# Side-chain chemistry at a nanobody interface with BTBD19

This site on human BTB/POZ domain-containing protein 19 (BTBD19) asks a binder to cover a largely polar surface. Its helices and loops mix carboxylates with basic side chains and scattered hydrophobic ones, and any polar group that gives up water needs a partner in return.

Target sequence: MEPLGLVVHGKAEPFSAALRSLVNNPRYSDVCFVVGQERQEVFAHRCLLACRCNFFQRLLGTEPGPGVPSPVVLSTVPTEAFLAVLEFLYTNSVKLYRHSVLEVLTAAVEYGLEELRELCLQFVVKVLDVDLVCEALQVAVTFGLGQLQERCVAFIEAHSQEALRTRGFLELSAAALLPLLRSDKLCVDEAELVRAARSWARVGAAVLERPVAEVAAPVVKELRLALLAPAELSALEEQNRQEPLIPVEQIVEAWKCHALRRGDEARGAPCRRRRGTLPREHHRFLDLSFK

Starting nanobody: EVQLVESGGGLVQAGGSLRLFCAASGFTVSDNYMAWLRQAPGKRREWVAFIYSGDSTEYVDSVKDRFTISRDNAKNTVSLQMNSLKPEDTAIYFCARRGYDYPTGLQVYDHWGQGTQVTVSS

Structure prediction before any mutation:
Amino acid sequence: MEPLGLVVHGKAEPFSAALRSLVNNPRYSDVCFVVGQERQEVFAHRCLLACRCNFFQRLLGTEPGPGVPSPVVLSTVPTEAFLAVLEFLYTNSVKLYRHSVLEVLTAAVEYGLEELRELCLQFVVKVLDVDLVCEALQVAVTFGLGQLQERCVAFIEAHSQEALRTRGFLELSAAALLPLLRSDKLCVDEAELVRAARSWARVGAAVLERPVAEVAAPVVKELRLALLAPAELSALEEQNRQEPLIPVEQIVEAWKCHALRRGDEARGAPCRRRRGTLPREHHRFLDLSFK
Amino acid sequence: EVQLVESGGGLVQAGGSLRLFCAASGFTVSDNYMAWLRQAPGKRREWVAFIYSGDSTEYVDSVKDRFTISRDNAKNTVSLQMNSLKPEDTAIYFCARRGYDYPTGLQVYDHWGQGTQVTVSS
Repeated sequence: MEPLGLVVHGKAEPFSAALRSLVNNPRYSDVCFVVGQERQEVFAHRCLLACRCNFFQRLLGTEPGPGVPSPVVLSTVPTEAFLAVLEFLYTNSVKLYRHSVLEVLTAAVEYGLEELRELCLQFVVKVLDVDLVCEALQVAVTFGLGQLQERCVAFIEAHSQEALRTRGFLELSAAALLPLLRSDKLCVDEAELVRAARSWARVGAAVLERPVAEVAAPVVKELRLALLAPAELSALEEQNRQEPLIPVEQIVEAWKCHALRRGDEARGAPCRRRRGTLPREHHRFLDLSFK
Repeated sequence: EVQLVESGGGLVQAGGSLRLFCAASGFTVSDNYMAWLRQAPGKRREWVAFIYSGDSTEYVDSVKDRFTISRDNAKNTVSLQMNSLKPEDTAIYFCARRGYDYPTGLQVYDHWGQGTQVTVSS
């Protein structure tokens, strides 16, 4: 019989530790990045980056020019996330943390690191909580991560009151907010949801330097004003005069629903209750159309 | 204007305890994500502890179960209780706010204090 070769393996941790020692180490480095808004210098090794990542292969080219390498500016990635990416590229492993995982995920998507992306997604789902979920939803919508989006929406549906009060909620894009406002499963009353939408629009208006009504326009039709009591609608009209949020036509349609007792036409989204809708007297008129 | 002022640093023997304070002005601590970072001599600034606006926390492994980040909403302060201190905890400790790059959703540390020195002697 012919002799067969045997693959043998050294210990993984000493090998990994040796490569980890090169992360951000100027020894043998041949590229320097200026990273994030901090403008931190990060030293790296082109061979490791290029062989592990097509994005860096293209960004860095085949060889540095003669003399001192020019810095490569990466202004949109936080230094902590970039160092995590480097550690993964060098050692095929990295420790993930909740406070930074979304920035690592963003970098993995942008650099085309499919395995790191999937590992970050698994970690986000595992550690998802009220404090993280809205930021995770925003990232999922931005990058079209459908499974993460579904998990975030389901989490928010189960924890609606807490989630609507977070900083992450106020900072959602309109595109990320729409799936939430369309949900019948939200455990929040419509009066509170209208207040949350106004708070959301104020933050966007201040940052984008646009009127509150313009920021709110993409999402306000998903508010189900017919579920509000007449006194609540009257209060909303007064608030709307002082700070326009909702087109007057939408408020008028809710009043028509009350005045005409349109239970037989109340099957549409504007009248459909959510899981958290508190009862009102006029809801009996809306419910008659479902019998 | 956003300002962060650290205090409470000093010299302590190994095994001892120290409590750092961060006084915030120009914003509300409870509405923001806050962190403690540290920079040991010759090393990069590294995060140590993180607190979300909803009070959940996260710690780097080397300080887990020894350090506790908390906040006092009435005083608008963040604190770091440091127990069982080791010489490797010697560093300048910084309080930082994690800002938000609207509309991209990226989070960065956008404001820092000047730092407070913690020295742990053996």

Every structure and outcome here is computed, not measured. Numbering is sequential along each chain and follows no antibody scheme.

At the start, the binder's CDR2 meets target R98, H99 and D131, while CDR3 reaches target E103, E135 and E171. Both chains have an arginine at position 98. Each mutant is compared with the template, meaning the best design so far.

## 1. R98I

Binder R98, in CDR3, rests against target H99 and hydrogen bonds to its backbone, while its own backbone bonds to target R167. The prediction classes R98I as strongly affinity-reducing, and the template stands.

The mutant has no reliable pose from which to read contacts. A short, branched hydrocarbon probably cannot replace arginine's reach and hydrogen bond donors.

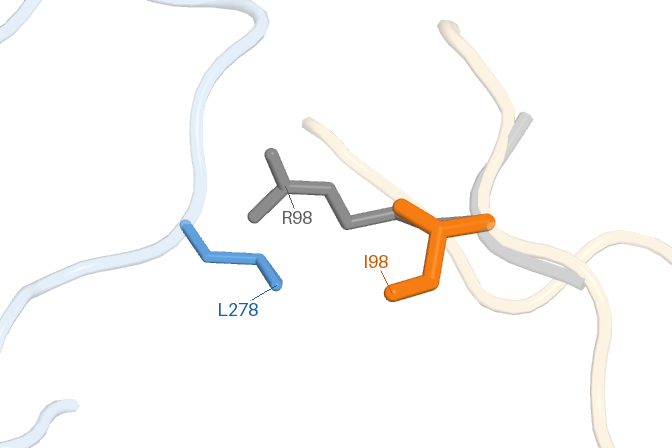
R98I near target L278, with the template laid onto the new pose, the old side chain gray, the new one orange and the target blue. In every panel, a dashed line is a polar contact in that particular model; some don't hold up in repeat predictions, and the text doesn't count them.

## 2. D55G

Binder D55, in CDR2, only grazes target D131. With D55G, the binder is predicted to end up binding far better, and this mutant becomes the template.

Glycine makes the same marginal contact. The likely benefit is the removal of a negative charge beside the target carboxylate that binder G54 and S56 engage.

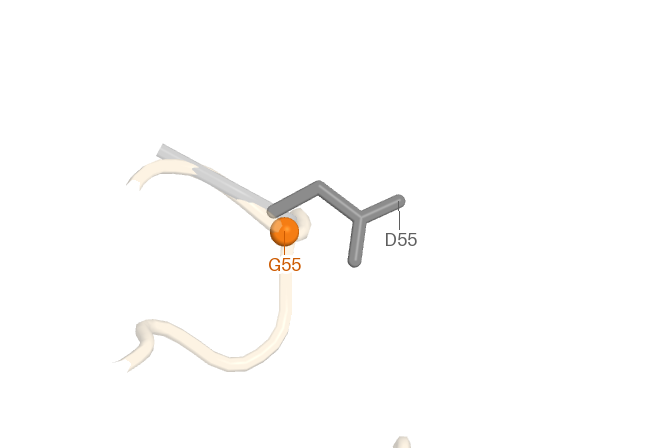
D55G, with no target residue close enough to draw.

## 3. Q107M

Binder Q107, in CDR3, hydrogen bonds to target E135 and lies against target E103, bonding to it through the binder backbone. According to the structural model, Q107M leaves binding essentially unaffected, so glutamine stays.

Methionine only brushes target P78, E103, E135 and E171. Among other shifts, binder Y33 loses its hold on target E135, while binder R98 gains a salt bridge to target E103. Such losses and gains may cancel.

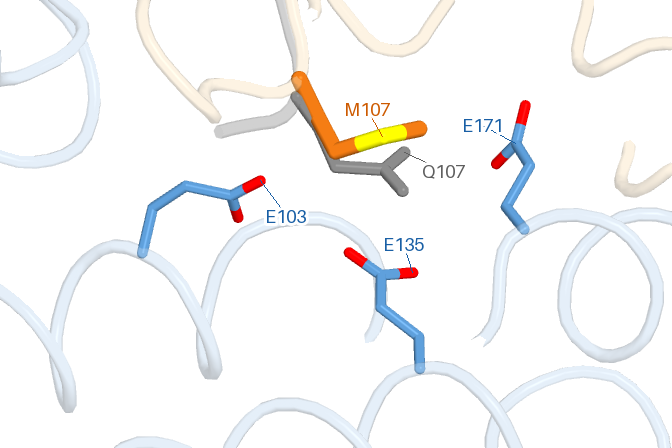
Q107M with target E103, E135 and E171.

## 4. L106K

Binder L106, in CDR3, sits against target T76 and E103. L106K is classed as sharply reducing predicted affinity and is set aside.

No dependable pose emerges. A nearby glutamate evidently does not ensure that lysine fits, perhaps because this position needs nonpolar packing and would strip water from the charge.

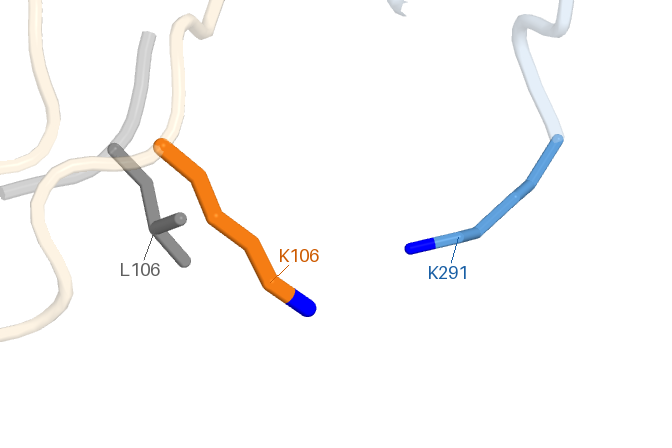
L106K with target K291, the template laid onto the new pose.

## 5. S56A

Binder S56, in CDR2, hydrogen bonds to target R98 and D131, and its backbone also bonds to that aspartate. As for S56A, the binder is expected to bind far worse, so serine stays.

The mutant cannot be placed with confidence. Since alanine lacks only the hydroxyl, the bonds linking these two oppositely charged target residues are the probable loss.

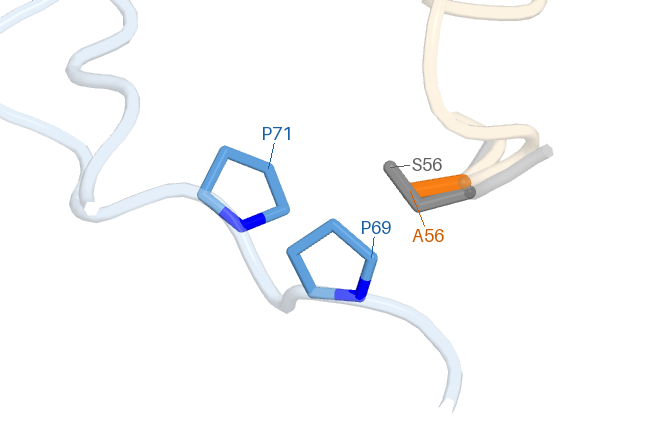
S56A with target P69 and P71, the template laid onto the new pose.

## 6. Y52T

Binder Y52, in CDR2, hydrogen bonds to the backbone of target R98 and H99 and presses against both, as well as target D131. In the model, Y52T greatly decreases binding, and the template is unchanged.

The resulting pose is uncertain. Threonine keeps a hydroxyl, but it is probably too short to reach the target loop and has no ring to cover it.

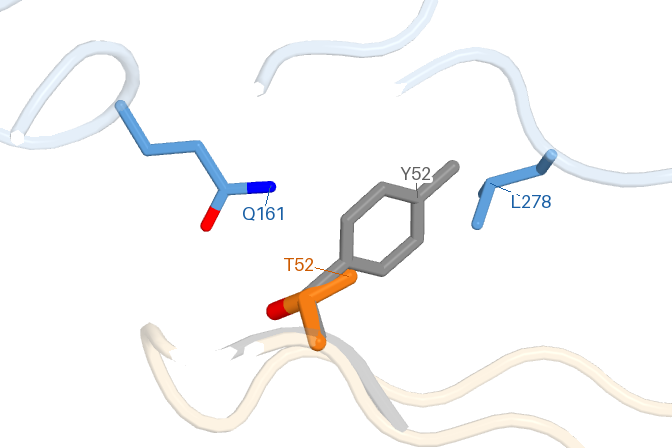
Y52T with target Q161 and L278, the template laid onto the new pose.

## 7. Q107R

Binder Q107 still contacts target E103 and E135 as a neutral amide. The prediction classes Q107R as strongly affinity-enhancing, and the mutation joins D55G in the template.

Arginine lies against both glutamates and forms a salt bridge with target E135, while binder S53 gains a hydrogen bond to the backbone of target R167. Because uncharged glutamine and methionine fare alike, positive charge between these acidic helix residues is the likely advantage.

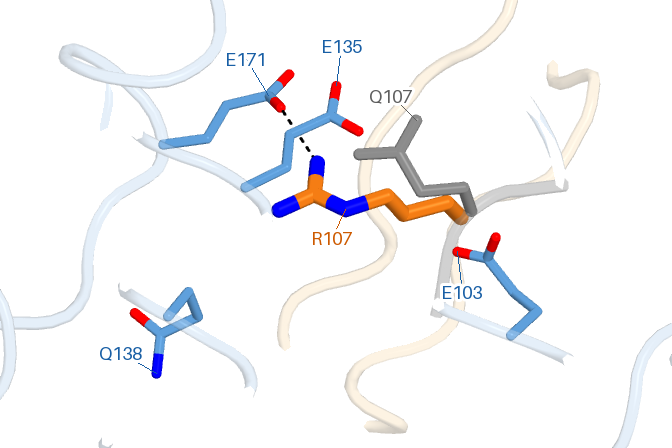
Q107R with target E103, E135, Q138 and E171.

## 8. T104G

Binder T104, in CDR3, makes only glancing contact with target Q37. With T104G, the binder is predicted to bind about as well as before, and the mutation is not kept.

Glycine forms a backbone-to-backbone hydrogen bond with target E171. Nearby packing shifts, with binder Y100 replacing Y102 against target V207, and binder Y33 loses its bond to target E135. The exchange appears roughly even.

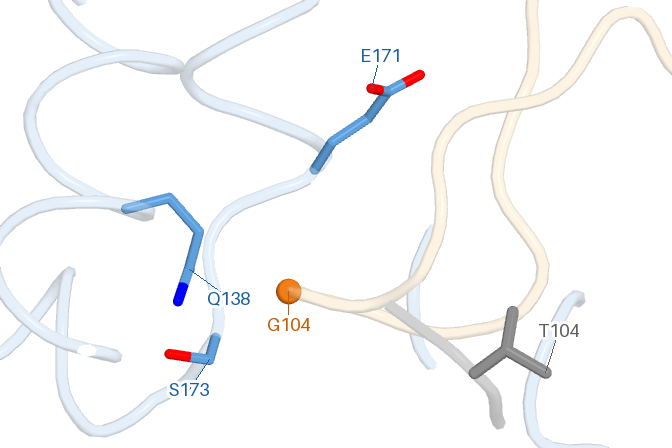
T104G with target Q138, E171 and S173, the template laid onto the new pose.

## 9. G55N

Binder G55 scarcely reaches target D131. According to the structural model, G55N leaves binding about the same, so glycine remains.

Asparagine is similarly peripheral, although the binder loses packing on target K95 and Q37 elsewhere. Asparagine resembles aspartate in size and shape, so its tolerance suggests that aspartate's drawback is charge rather than bulk.

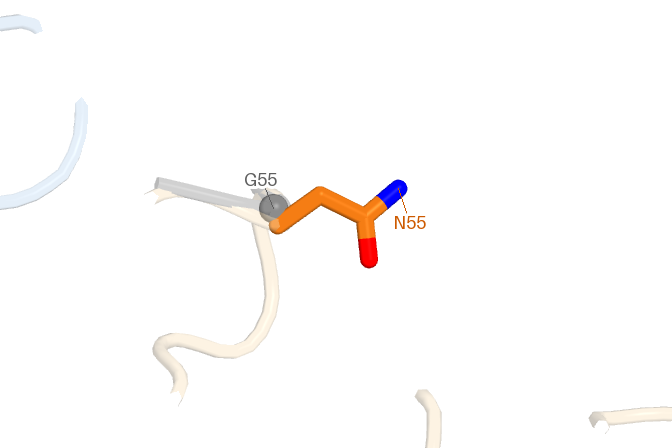
G55N, with no target residue close enough to draw.

## 10. T104Q

Binder T104 still sits at the fringe of target Q37. T104Q is computed to be affinity-neutral, and the template stands.

Glutamine finds no consistent partner. Binder Y100 gains a bond to the backbone of target E171 and binder P103 meets target L208, but contacts with target E135 and E103 are lost. The longer side chain seems to add little itself.

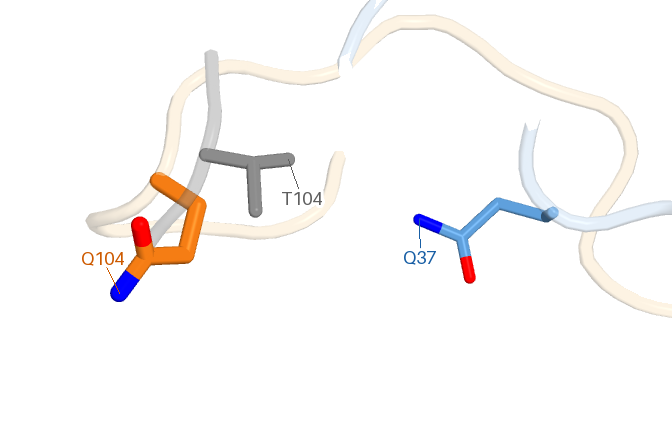
T104Q with target Q37.

## 11. T104S

This mutation removes a methyl group from binder T104, which lightly touches target Q37. The binder ends up with slightly better predicted binding, and T104S enters the template.

Serine touches target Q37 just as lightly, and binder D61 loses its packing against target K95. These contacts do not explain the small gain.

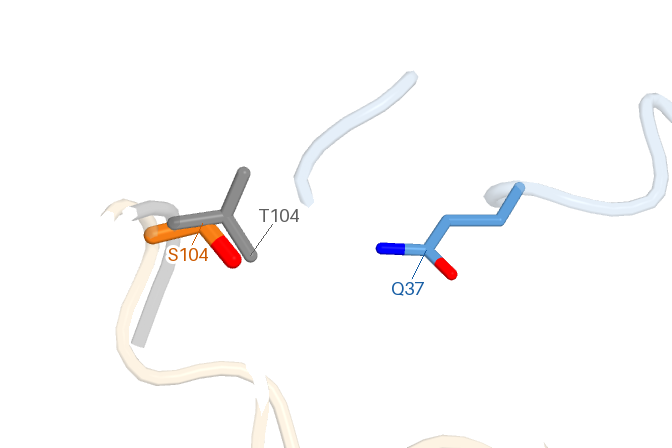
T104S with target Q37.

## 12. S56H

Binder S56 links target R98 and D131 through hydrogen bonds. The model indicates that S56H decreases binding, so serine is retained.

Histidine leans on both residues and still bonds to target R98, but the bonds from binder positions 54 and 56 to target D131 disappear. Binder R107 also loses its salt bridge to target E135. Taken with alanine, this suggests that position 56 needs both hydrogen bonding and small size.

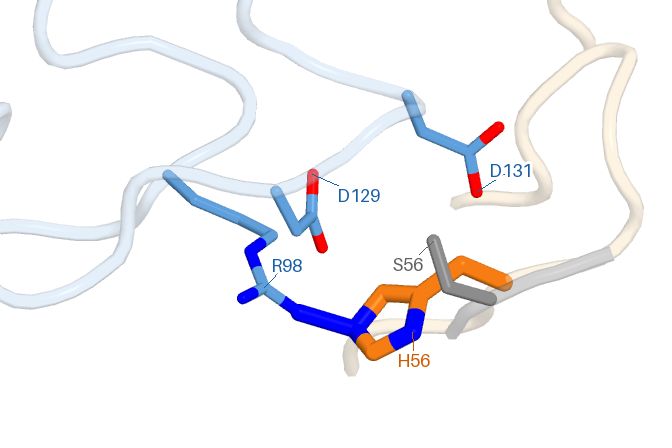
S56H with target R98, D129 and D131.

## 13. Y33K

Binder Y33, in CDR1, lies against target E135 and R167 and hydrogen bonds to the backbone of target G168. The predicted classification for Y33K is affinity-reducing, and tyrosine stays.

Lysine forms a salt bridge with target E135 but gives up target R167 and G168. Binder R98 meanwhile switches its salt bridge from target E135 to E103. The new charge may simply compete for an acid that is already paired, at the cost of the ring's broader contact.

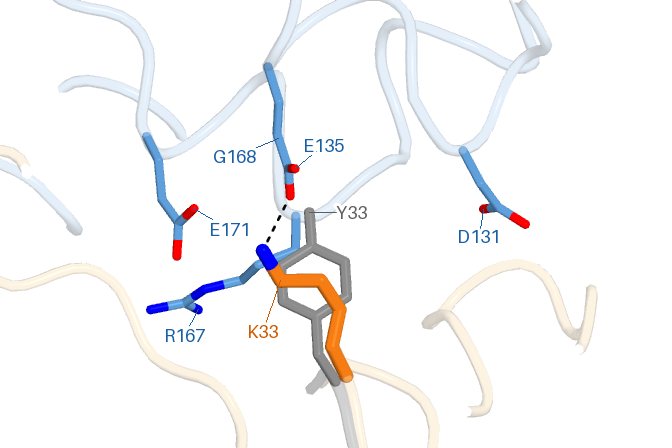
Y33K with target D131, E135, R167, G168 and E171.

## 14. Y100N

Binder Y100, in CDR3, rests on target E171. As for Y100N, the binder is expected to bind worse, and the mutation is dropped.

Asparagine keeps that contact and adds a hydrogen bond to the glutamate, while binder P103 gains contact with target L208. The contacts alone do not account for the decline. Possibly the ring's broad surface is worth more than a bond that water could also supply.

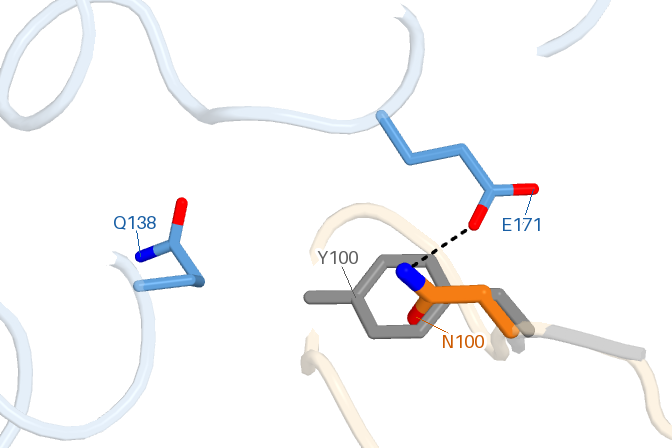
Y100N with target Q138 and E171.

## The resulting design and what the target favors

The best design of the series carries D55G, T104S and Q107R. Its interface is modelled with confidence, and it is predicted to bind far better than the start.

Final sequence: EVQLVESGGGLVQAGGSLRLFCAASGFTVSDNYMAWLRQAPGKRREWVAFIYSGGSTEYVDSVKDRFTISRDNAKNTVSLQMNSLKPEDTAIYFCARRGYDYPSGLRVYDHWGQGTQVTVSS

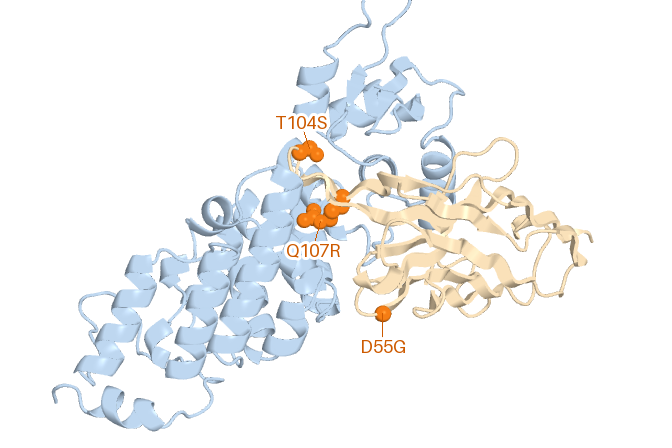
The whole final complex, with the target pale blue, the binder pale orange and side chains that differ from the start as orange spheres.

In CDR2, the predictions favor a close polar fit around target R98, H99 and D131. That means tyrosine at binder position 52 to reach the loop backbone, a small hydroxyl at 56, and an uncharged residue such as glycine or asparagine at 55. Binder W47, F50 and E58 also contact this target loop, but no mutant tests them.

Across CDR1 and CDR3, they favor arginine at binder positions 98 and 107. In the final model both pair with target E135, and R107 also pairs with target E103. Tyrosine is preferred at binder positions 33 and 100, and leucine at 106. Position 104 is permissive, with a slight preference for serine.

The predictions argue against an acid at binder position 55, a bulky ring or a missing hydroxyl at 56, and shorter replacements at 52, 98 and 100. They also disfavor lysine at 33 and 106 despite the neighboring glutamates: this target appears to reward positive charge only where it sacrifices no important packing.